The target is a zinc finger protein of the Ogr/Delta type, possibly just one domain of it. Its binding site spans a set of strands and the loop beside them.

Target sequence: MKCPHCKAKTIIRTSQELSELTRKQYRQCTNVYCCHSFTVLQSVSETIVPSACPDPTVKIPISPKKTTTNYIQDKA

Starting binder, a 75-residue minibinder: GNPNSPEAVHEAKFYRLDLVDFRRNVRIIRREIRAIRRGGGSAAARRRVRRLRRIVRAKRRNIRRTQRDLAAVEQ

Predicted structure:
């Protein structure tokens, strides 16, 4: 992921698993003149094909345009 | 969020790494300023030095802010 300010390469300095579905990355811009420090949330977004061995405690939204039936997941 | 959570531990680690990098970057930019000043006093050189000095001041403010944020997280 590039720095949104100067477009230079960024590096991950550390990351934290917030859940089995979401990771928080702490990033720093490598441009000496910028040094923007920021966080990125990386998450599992949607299931495209369901697991053949599902864990019932795992909750992932189903992609809404998969078939003839629309599923709408309430994200609030 | 708990302020003493694992998230706070990762933030403190990141702040410490930022301080190392910010201090190193200040040294690099100061070295560049000295090199420009050795090369003469053209108008372009003076503008470059003023720009680099503004960047150093901003980085020093960020160092102070990061030190305060680190102290707050560790309490």
């Amino acid at each position: 992921m590039k720095c949104p300010h100067c477009k230079a390469k960024t590096i991950i300095r550390t990351s934290q698993e917030l859940s089995e579905l979401t990771r928080k990355q702490y990033r720093q811009c490598t441009n000496v003149y910028c040094c923007h420090s920021f966080t990125v949330l990386q998450s599992v977004s949607e299931t495209i094909v369901p697991s053949a061995c599902p864990d019932p405690t795992v909750k992932i939204p189903i992609s809404p345009k998969k078939t003839t039936t629309n599923y709408i997941q309430d994200k609030a | 969020g708990n302020p003493n959570s694992p998230e706070a531990v990762h933030e403190a680690k990141f702040y410490r790494l930022d301080l190392v990098d910010f201090r190193r970057n200040v040294r690099i930019i100061r070295r560049e300023i000295r090199a420009i000043r050795r090369g003469g006093g053209s108008a372009a050189a003076r503008r470059r030095v003023r720009r680099l000095r503004r960047i150093v001041r901003a980085k020093r403010r960020n160092i102070r802010r990061t030190q305060r944020d680190l102290a707050a997280v560790e309490q």

The binder's first helix lies across target strand residues including R13, T14, Y26 and Q28, and both of its helices meet the target loop bearing V32, Y33 and C35. All structures and binding effects here come from computation, not experiment. Each variant is made from, and compared with, the best design so far, called the parent.

## Variant 1: D21T

D21, in the binder's first helix, forms a salt bridge with target R13 and rests against Q28. What is the verdict on D21T?

It is predicted to be beneficial, and the variant becomes the parent. Threonine hydrogen-bonds to R13 and still meets Q28, while binder R48 gains a hydrogen bond to target Y33. A small polar group apparently serves here without a charge.

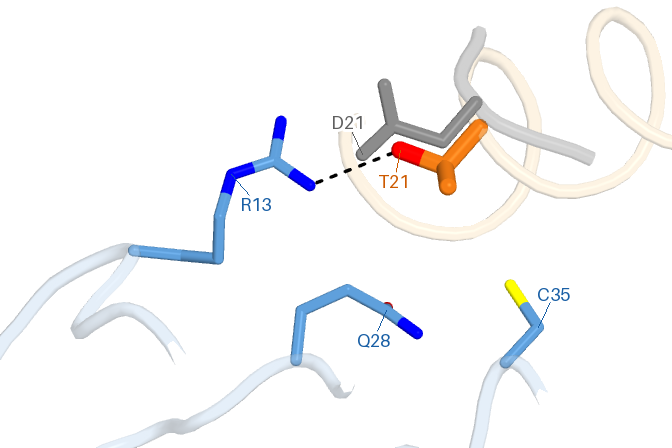
D21T near target R13, Q28 and C35, with the old side chain gray, the new one orange and target residues blue. Only one of the repeated predictions is pictured each time, with dashes for its possible hydrogen bonds; only those that persist from model to model count as bonds in the text.

## Variant 2: H10N and N25M

Binder H10 hydrogen-bonds to target T14 and touches Q16, while binder N25 lies against target V32. True or false: H10N with N25M would favor binding?

False; predicted binding is far worse. No reliable pose emerges, and neither change can be singled out.

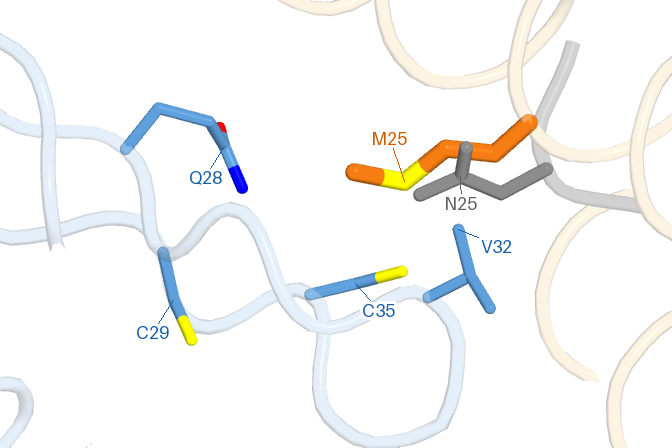
N25M beside target Q28, C29, V32 and C35.

## Variant 3: L17A

Binder L17 leans on target R13. How would L17A affect binding?

Modelled binding is impaired, and the pose is uncertain. Alanine is probably too short to cover the arginine's hydrocarbon stem.

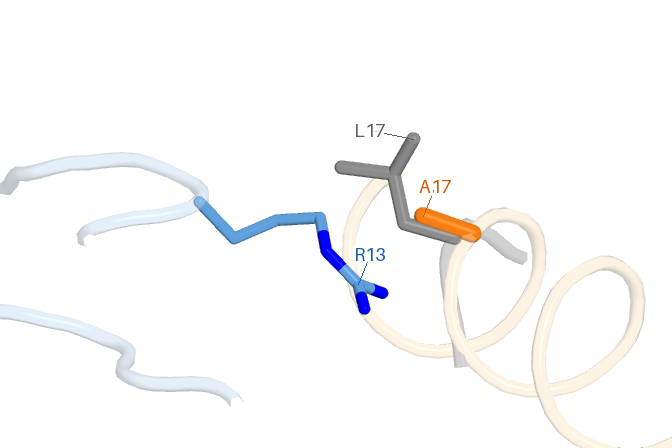
L17A next to target R13.

## Variant 4: I29Y

Binder I29 nestles against V32 and Y33 in the target loop. What is the verdict on I29Y?

It is strongly detrimental in the prediction. There is no dependable pose to inspect, but tyrosine may be too bulky for the space isoleucine fills.

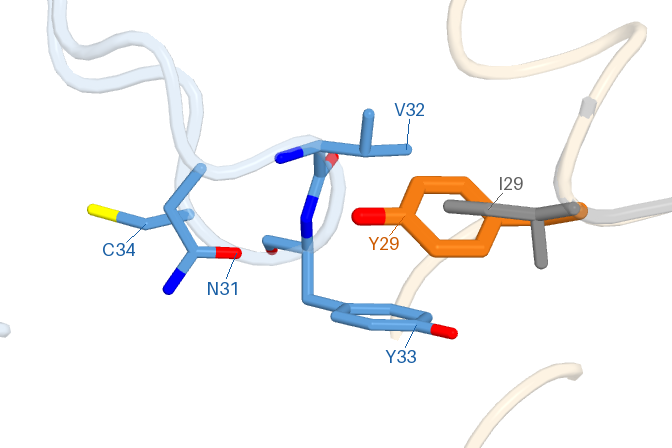
I29Y laid onto the parent's pose, with target N31, V32, Y33 and C34.

## Variant 5: F14H

In this parent, binder F14 sits against T14 and Y26 on the target's strands. True or false: F14H would favor binding?

False; it is expected to disfavor binding, and the binder cannot be placed with confidence. A smaller, more polar ring may cover this surface less well.

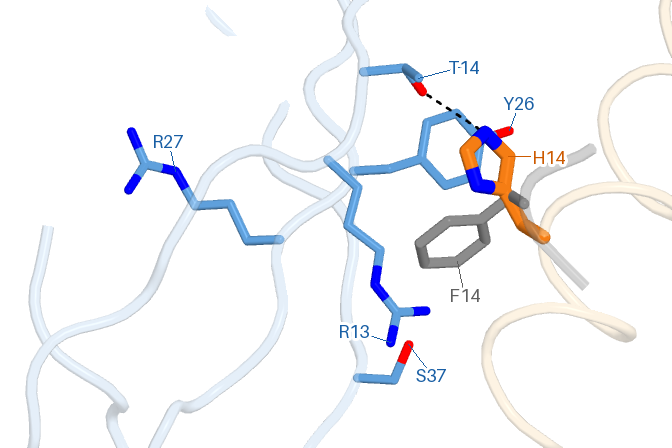
F14H among target R13, T14, Y26, R27 and S37.

## Variant 6: R48K

R48, in the binder's second helix, hydrogen-bonds to target Y33. What does R48K do to binding?

Predicted binding is about unchanged, so the parent stays. Lysine makes no lasting target contact, and binder E32 loses its packing against Y33, suggesting that neither lost interaction matters much.

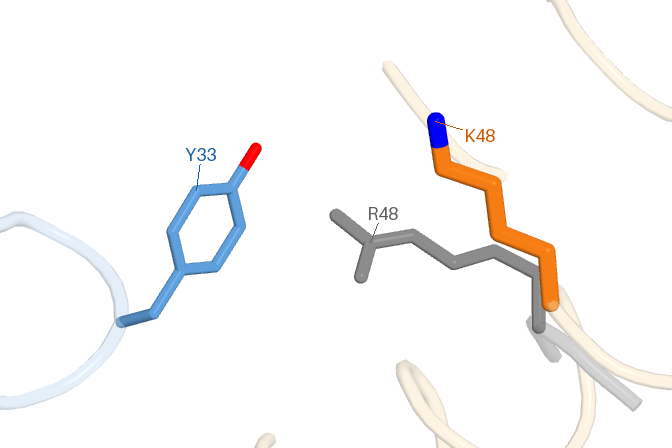
R48K with target Y33.

## Variant 7: E7W and E32L

Binder E7 grazes target Q16, and binder E32 both hydrogen-bonds to and lies against target Y33. What is the verdict on E7W with E32L?

The pair is computed to be highly detrimental, with no trustworthy pose. Added bulk or a lost hydrogen bond could be responsible, but the two cannot be separated.

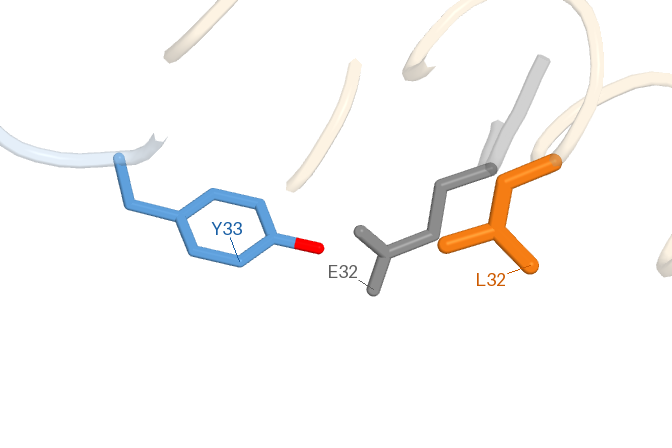
E32L beside target Y33.

## Variant 8: K59H

K59, in the binder's second helix, hydrogen-bonds to the backbone of target V32 and touches Y33. True or false: K59H would favor binding?

True, by prediction, and the change is carried forward. Histidine keeps the backbone bond, although its own Y33 contact and the bond from binder R48 to Y33 disappear. The contacts do not explain the gain; perhaps a less flexible side chain is cheaper to hold in place.

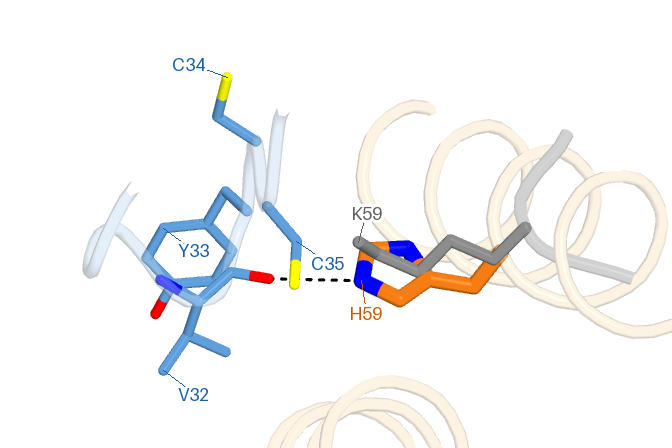
K59H near target V32, Y33, C34 and C35.

## Variant 9: F14Y

Binder F14 now contacts target R13, Y26, R27 and S37. How would binding respond to F14Y?

Computed binding is impaired. Tyrosine still meets R13, Y26 and S37 and hydrogen-bonds to the target backbone at R27 and F38, while binder H59 reaches target C35. The new bonds may not repay the cost of stripping water from the hydroxyl.

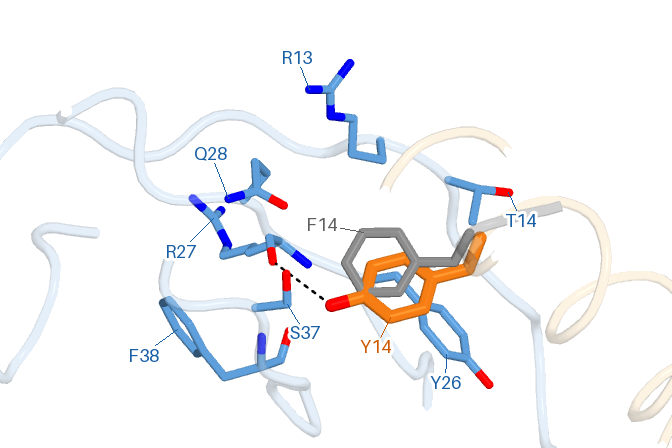
F14Y among target R13, Y26, R27, S37 and F38.

## Variant 10: K13Q and I29Y

Binder K13 rests on target T14, and binder I29 on target V32 and Y33. What is the verdict on K13Q with I29Y?

The predicted effect is severely detrimental, and the pose is unresolved. I29Y did similar harm alone, so it probably accounts for this, leaving the effect of K13Q unknown.

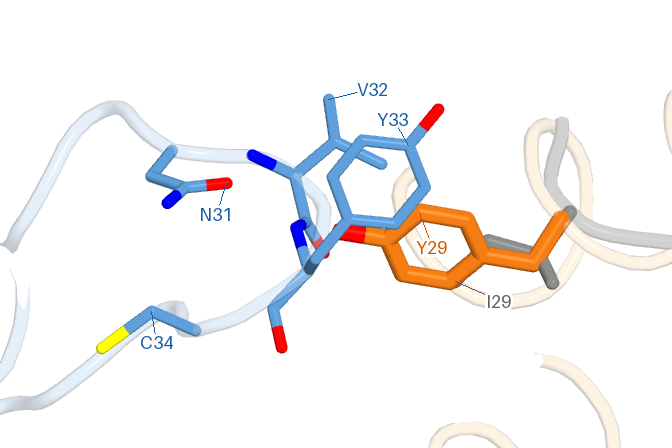
I29Y superimposed on the parent's pose, near target N31, V32, Y33 and C34.

## Variant 11: R48E

Binder R48 now only brushes target Y33. True or false: R48E would favor binding?

False; modelled binding weakens. Glutamate finds no stable target partner. Since lysine was tolerated without one, the reversed charge is a likelier cause than a lost contact.

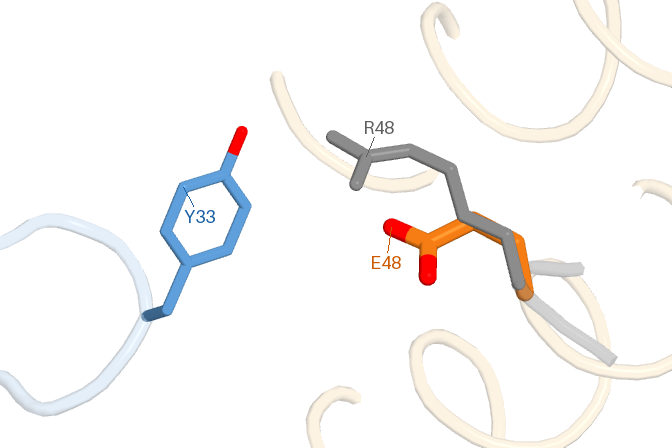
R48E with target Y33.

## Variant 12: F14I

The ring of binder F14 lies among target R13, Y26, R27 and S37. What is the binding outcome of F14I?

Binding is predicted to be impaired. Isoleucine reaches only target T14 and Y26, although binder L17 gains a backbone hydrogen bond with target R13 and binder H59 meets target C35. A branched side chain seems unable to replace the broad, flat ring.

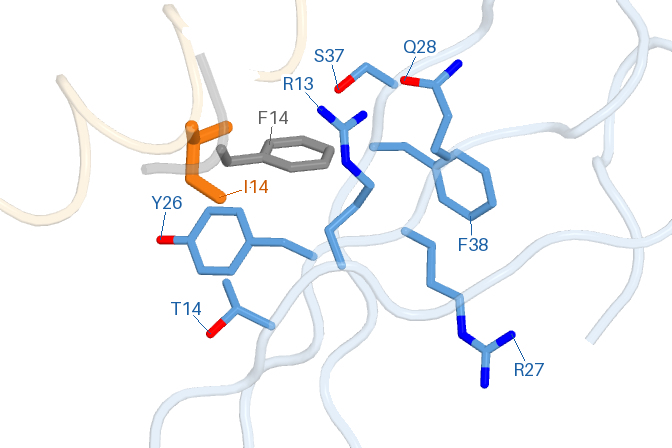
F14I among target R13, T14, Y26, R27 and S37.

## Variant 13: D18T

Binder D18 hydrogen-bonds to Q28 and S37 on the target's strands. What is the verdict on D18T?

It is computed to be beneficial and joins the parent. Threonine only skims those residues, so contacts alone do not explain the gain. Partly burying aspartate's charge may have cost more than its bonds returned.

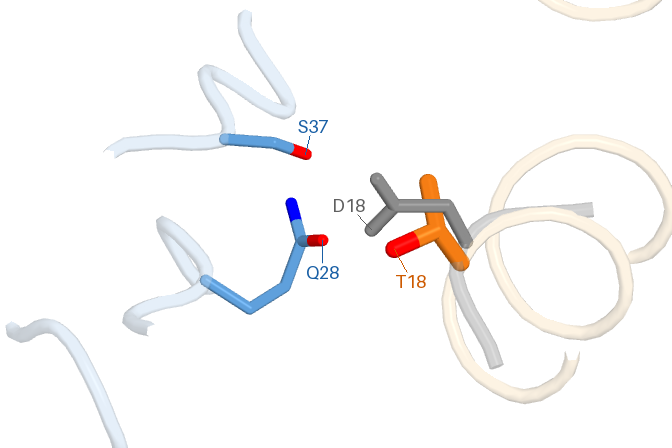
D18T beside target Q28 and S37.

## Variant 14: G41S

G41, in the loop between the binder's helices, has no persistent target contact. True or false: G41S would favor binding?

False; predicted binding is essentially unaffected, and glycine stays. Serine is also clear of the target, which probably explains the tolerance.

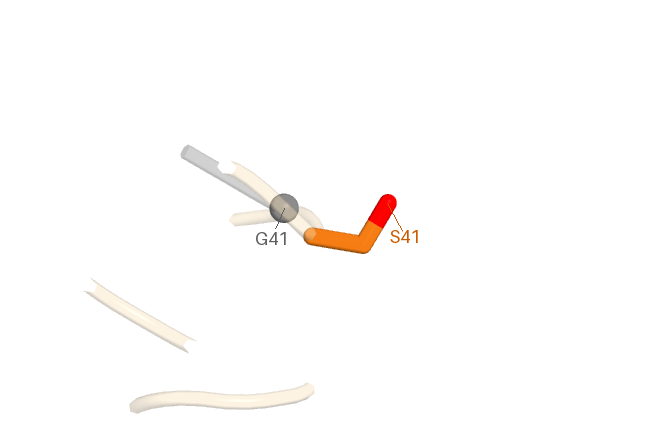
G41S, with no target residue near enough to draw.

## Variant 15: H10Q

Binder H10 hydrogen-bonds to target T14 and the S15 backbone, and lies against Q16 and Y26. How would H10Q affect binding?

Modelled binding is impaired. Glutamine keeps all of these contacts except the S15 bond, suggesting that this bond or the ring's fixed shape matters.

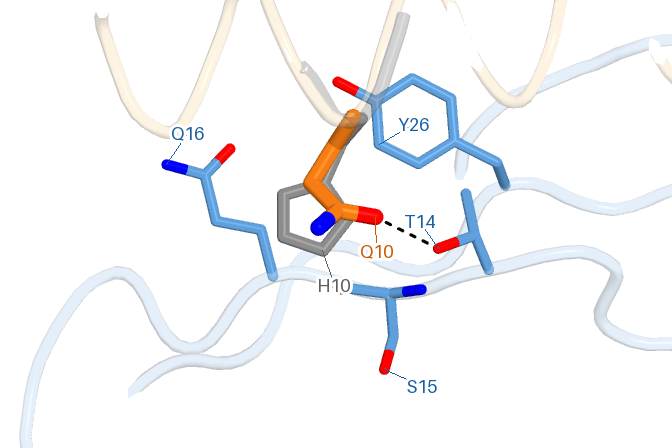
H10Q near target T14, S15, Q16 and Y26.

## Variant 16: H10F and L17F

Binder H10 bonds to target T14 and S15, while binder L17 covers target R13. What is the verdict on H10F with L17F?

The pair is predicted to be detrimental. F10 touches target T14, S15, Q16 and Y26 without hydrogen bonds, F17 stays on R13, and binder T21 gains a bond to target Q28. Losing histidine's bonds is a plausible cause, but neither change is tested alone.

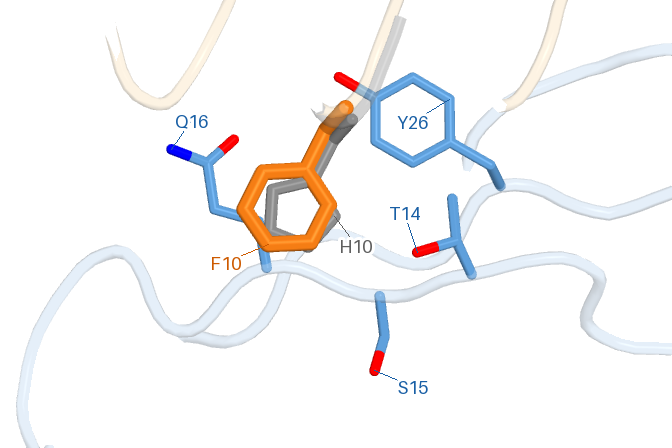
H10F against target T14, S15, Q16 and Y26.

## Variant 17: I55L

I55, in the binder's second helix, presses against target Y33. True or false: I55L would favor binding?

False; it is expected to weaken binding. Leucine still meets Y33, and binder H59 adds a contact with target C35, so the contacts offer no clear reason. Isoleucine's branching may simply fit better.

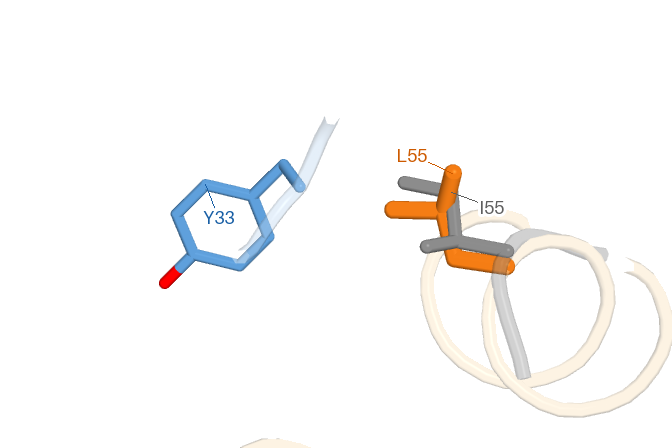
I55L beside target Y33.

## Variant 18: L17N

Binder L17 lies along target R13. What does L17N do to binding?

Computed binding is impaired. Asparagine scarcely reaches R13, though binder H59 picks up target C35. As with alanine, the likely problem is too little nonpolar surface against the arginine.

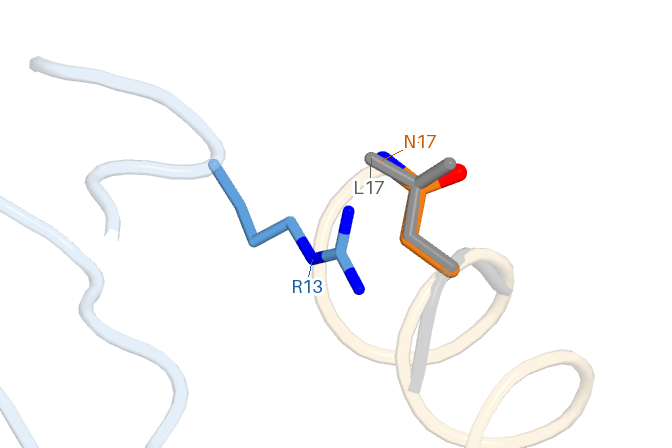
L17N next to target R13.

## Variant 19: F22L and D69L

Binder F22 rests on target C35, while D69, in the binder's second helix, makes no sustained target contact. What is the verdict on F22L with D69L?

The pair is predicted to be beneficial, and both are kept. L22 holds the C35 contact, binder H59 gains one too, and L69 stays free of the target. A smaller residue at 22 might let the loop settle closer, or L69 might steady its helix; neither can be credited alone.

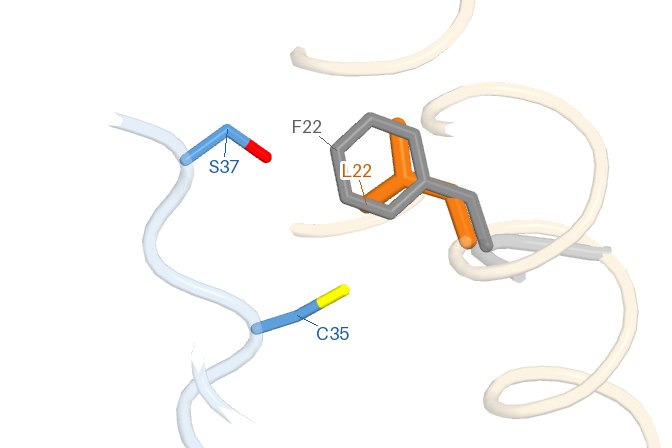
F22L near target C35 and S37.

## The best design and what the target favors

Variant 19 is the best overall. It carries D18T, D21T, F22L, K59H and D69L, and is predicted to bind far better than the start, with a confidently modelled interface.

Final sequence: GNPNSPEAVHEAKFYRLTLVTLRRNVRIIRREIRAIRRGGGSAAARRRVRRLRRIVRAHRRNIRRTQRLLAAVEQ

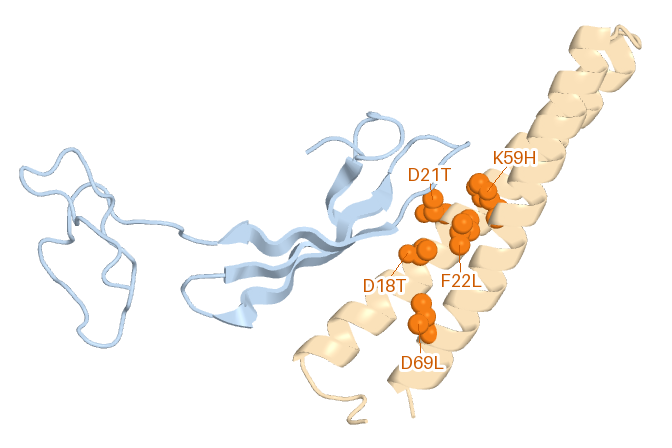
The whole final complex, with the target pale blue, the binder pale orange and side chains that differ from the start as orange spheres.

Along the target's strands, the predictions favor histidine at binder position 10 to bond with T14, phenylalanine at 14 to cover Y26 and its neighbors, and leucine at 17 against R13. At binder positions 18 and 21, near target Q28, they prefer neutral threonine to aspartate.

Around target V32, Y33 and C35, the favored design uses aliphatic side chains at binder positions 22, 29, 52 and 55, with isoleucine preferred over the replacements tried at 29 and 55. Binder N25 and H59 hydrogen-bond to the V32 backbone, and binder E32 to Y33.

The predictions argue against a bulky ring at binder position 29, short side chains at 17, a polar ring or branched chain at 14, and negative charge at 48. Nor do they reward extra hydrogen bonds for their own sake: close fit, with little buried charge, appears to count for more.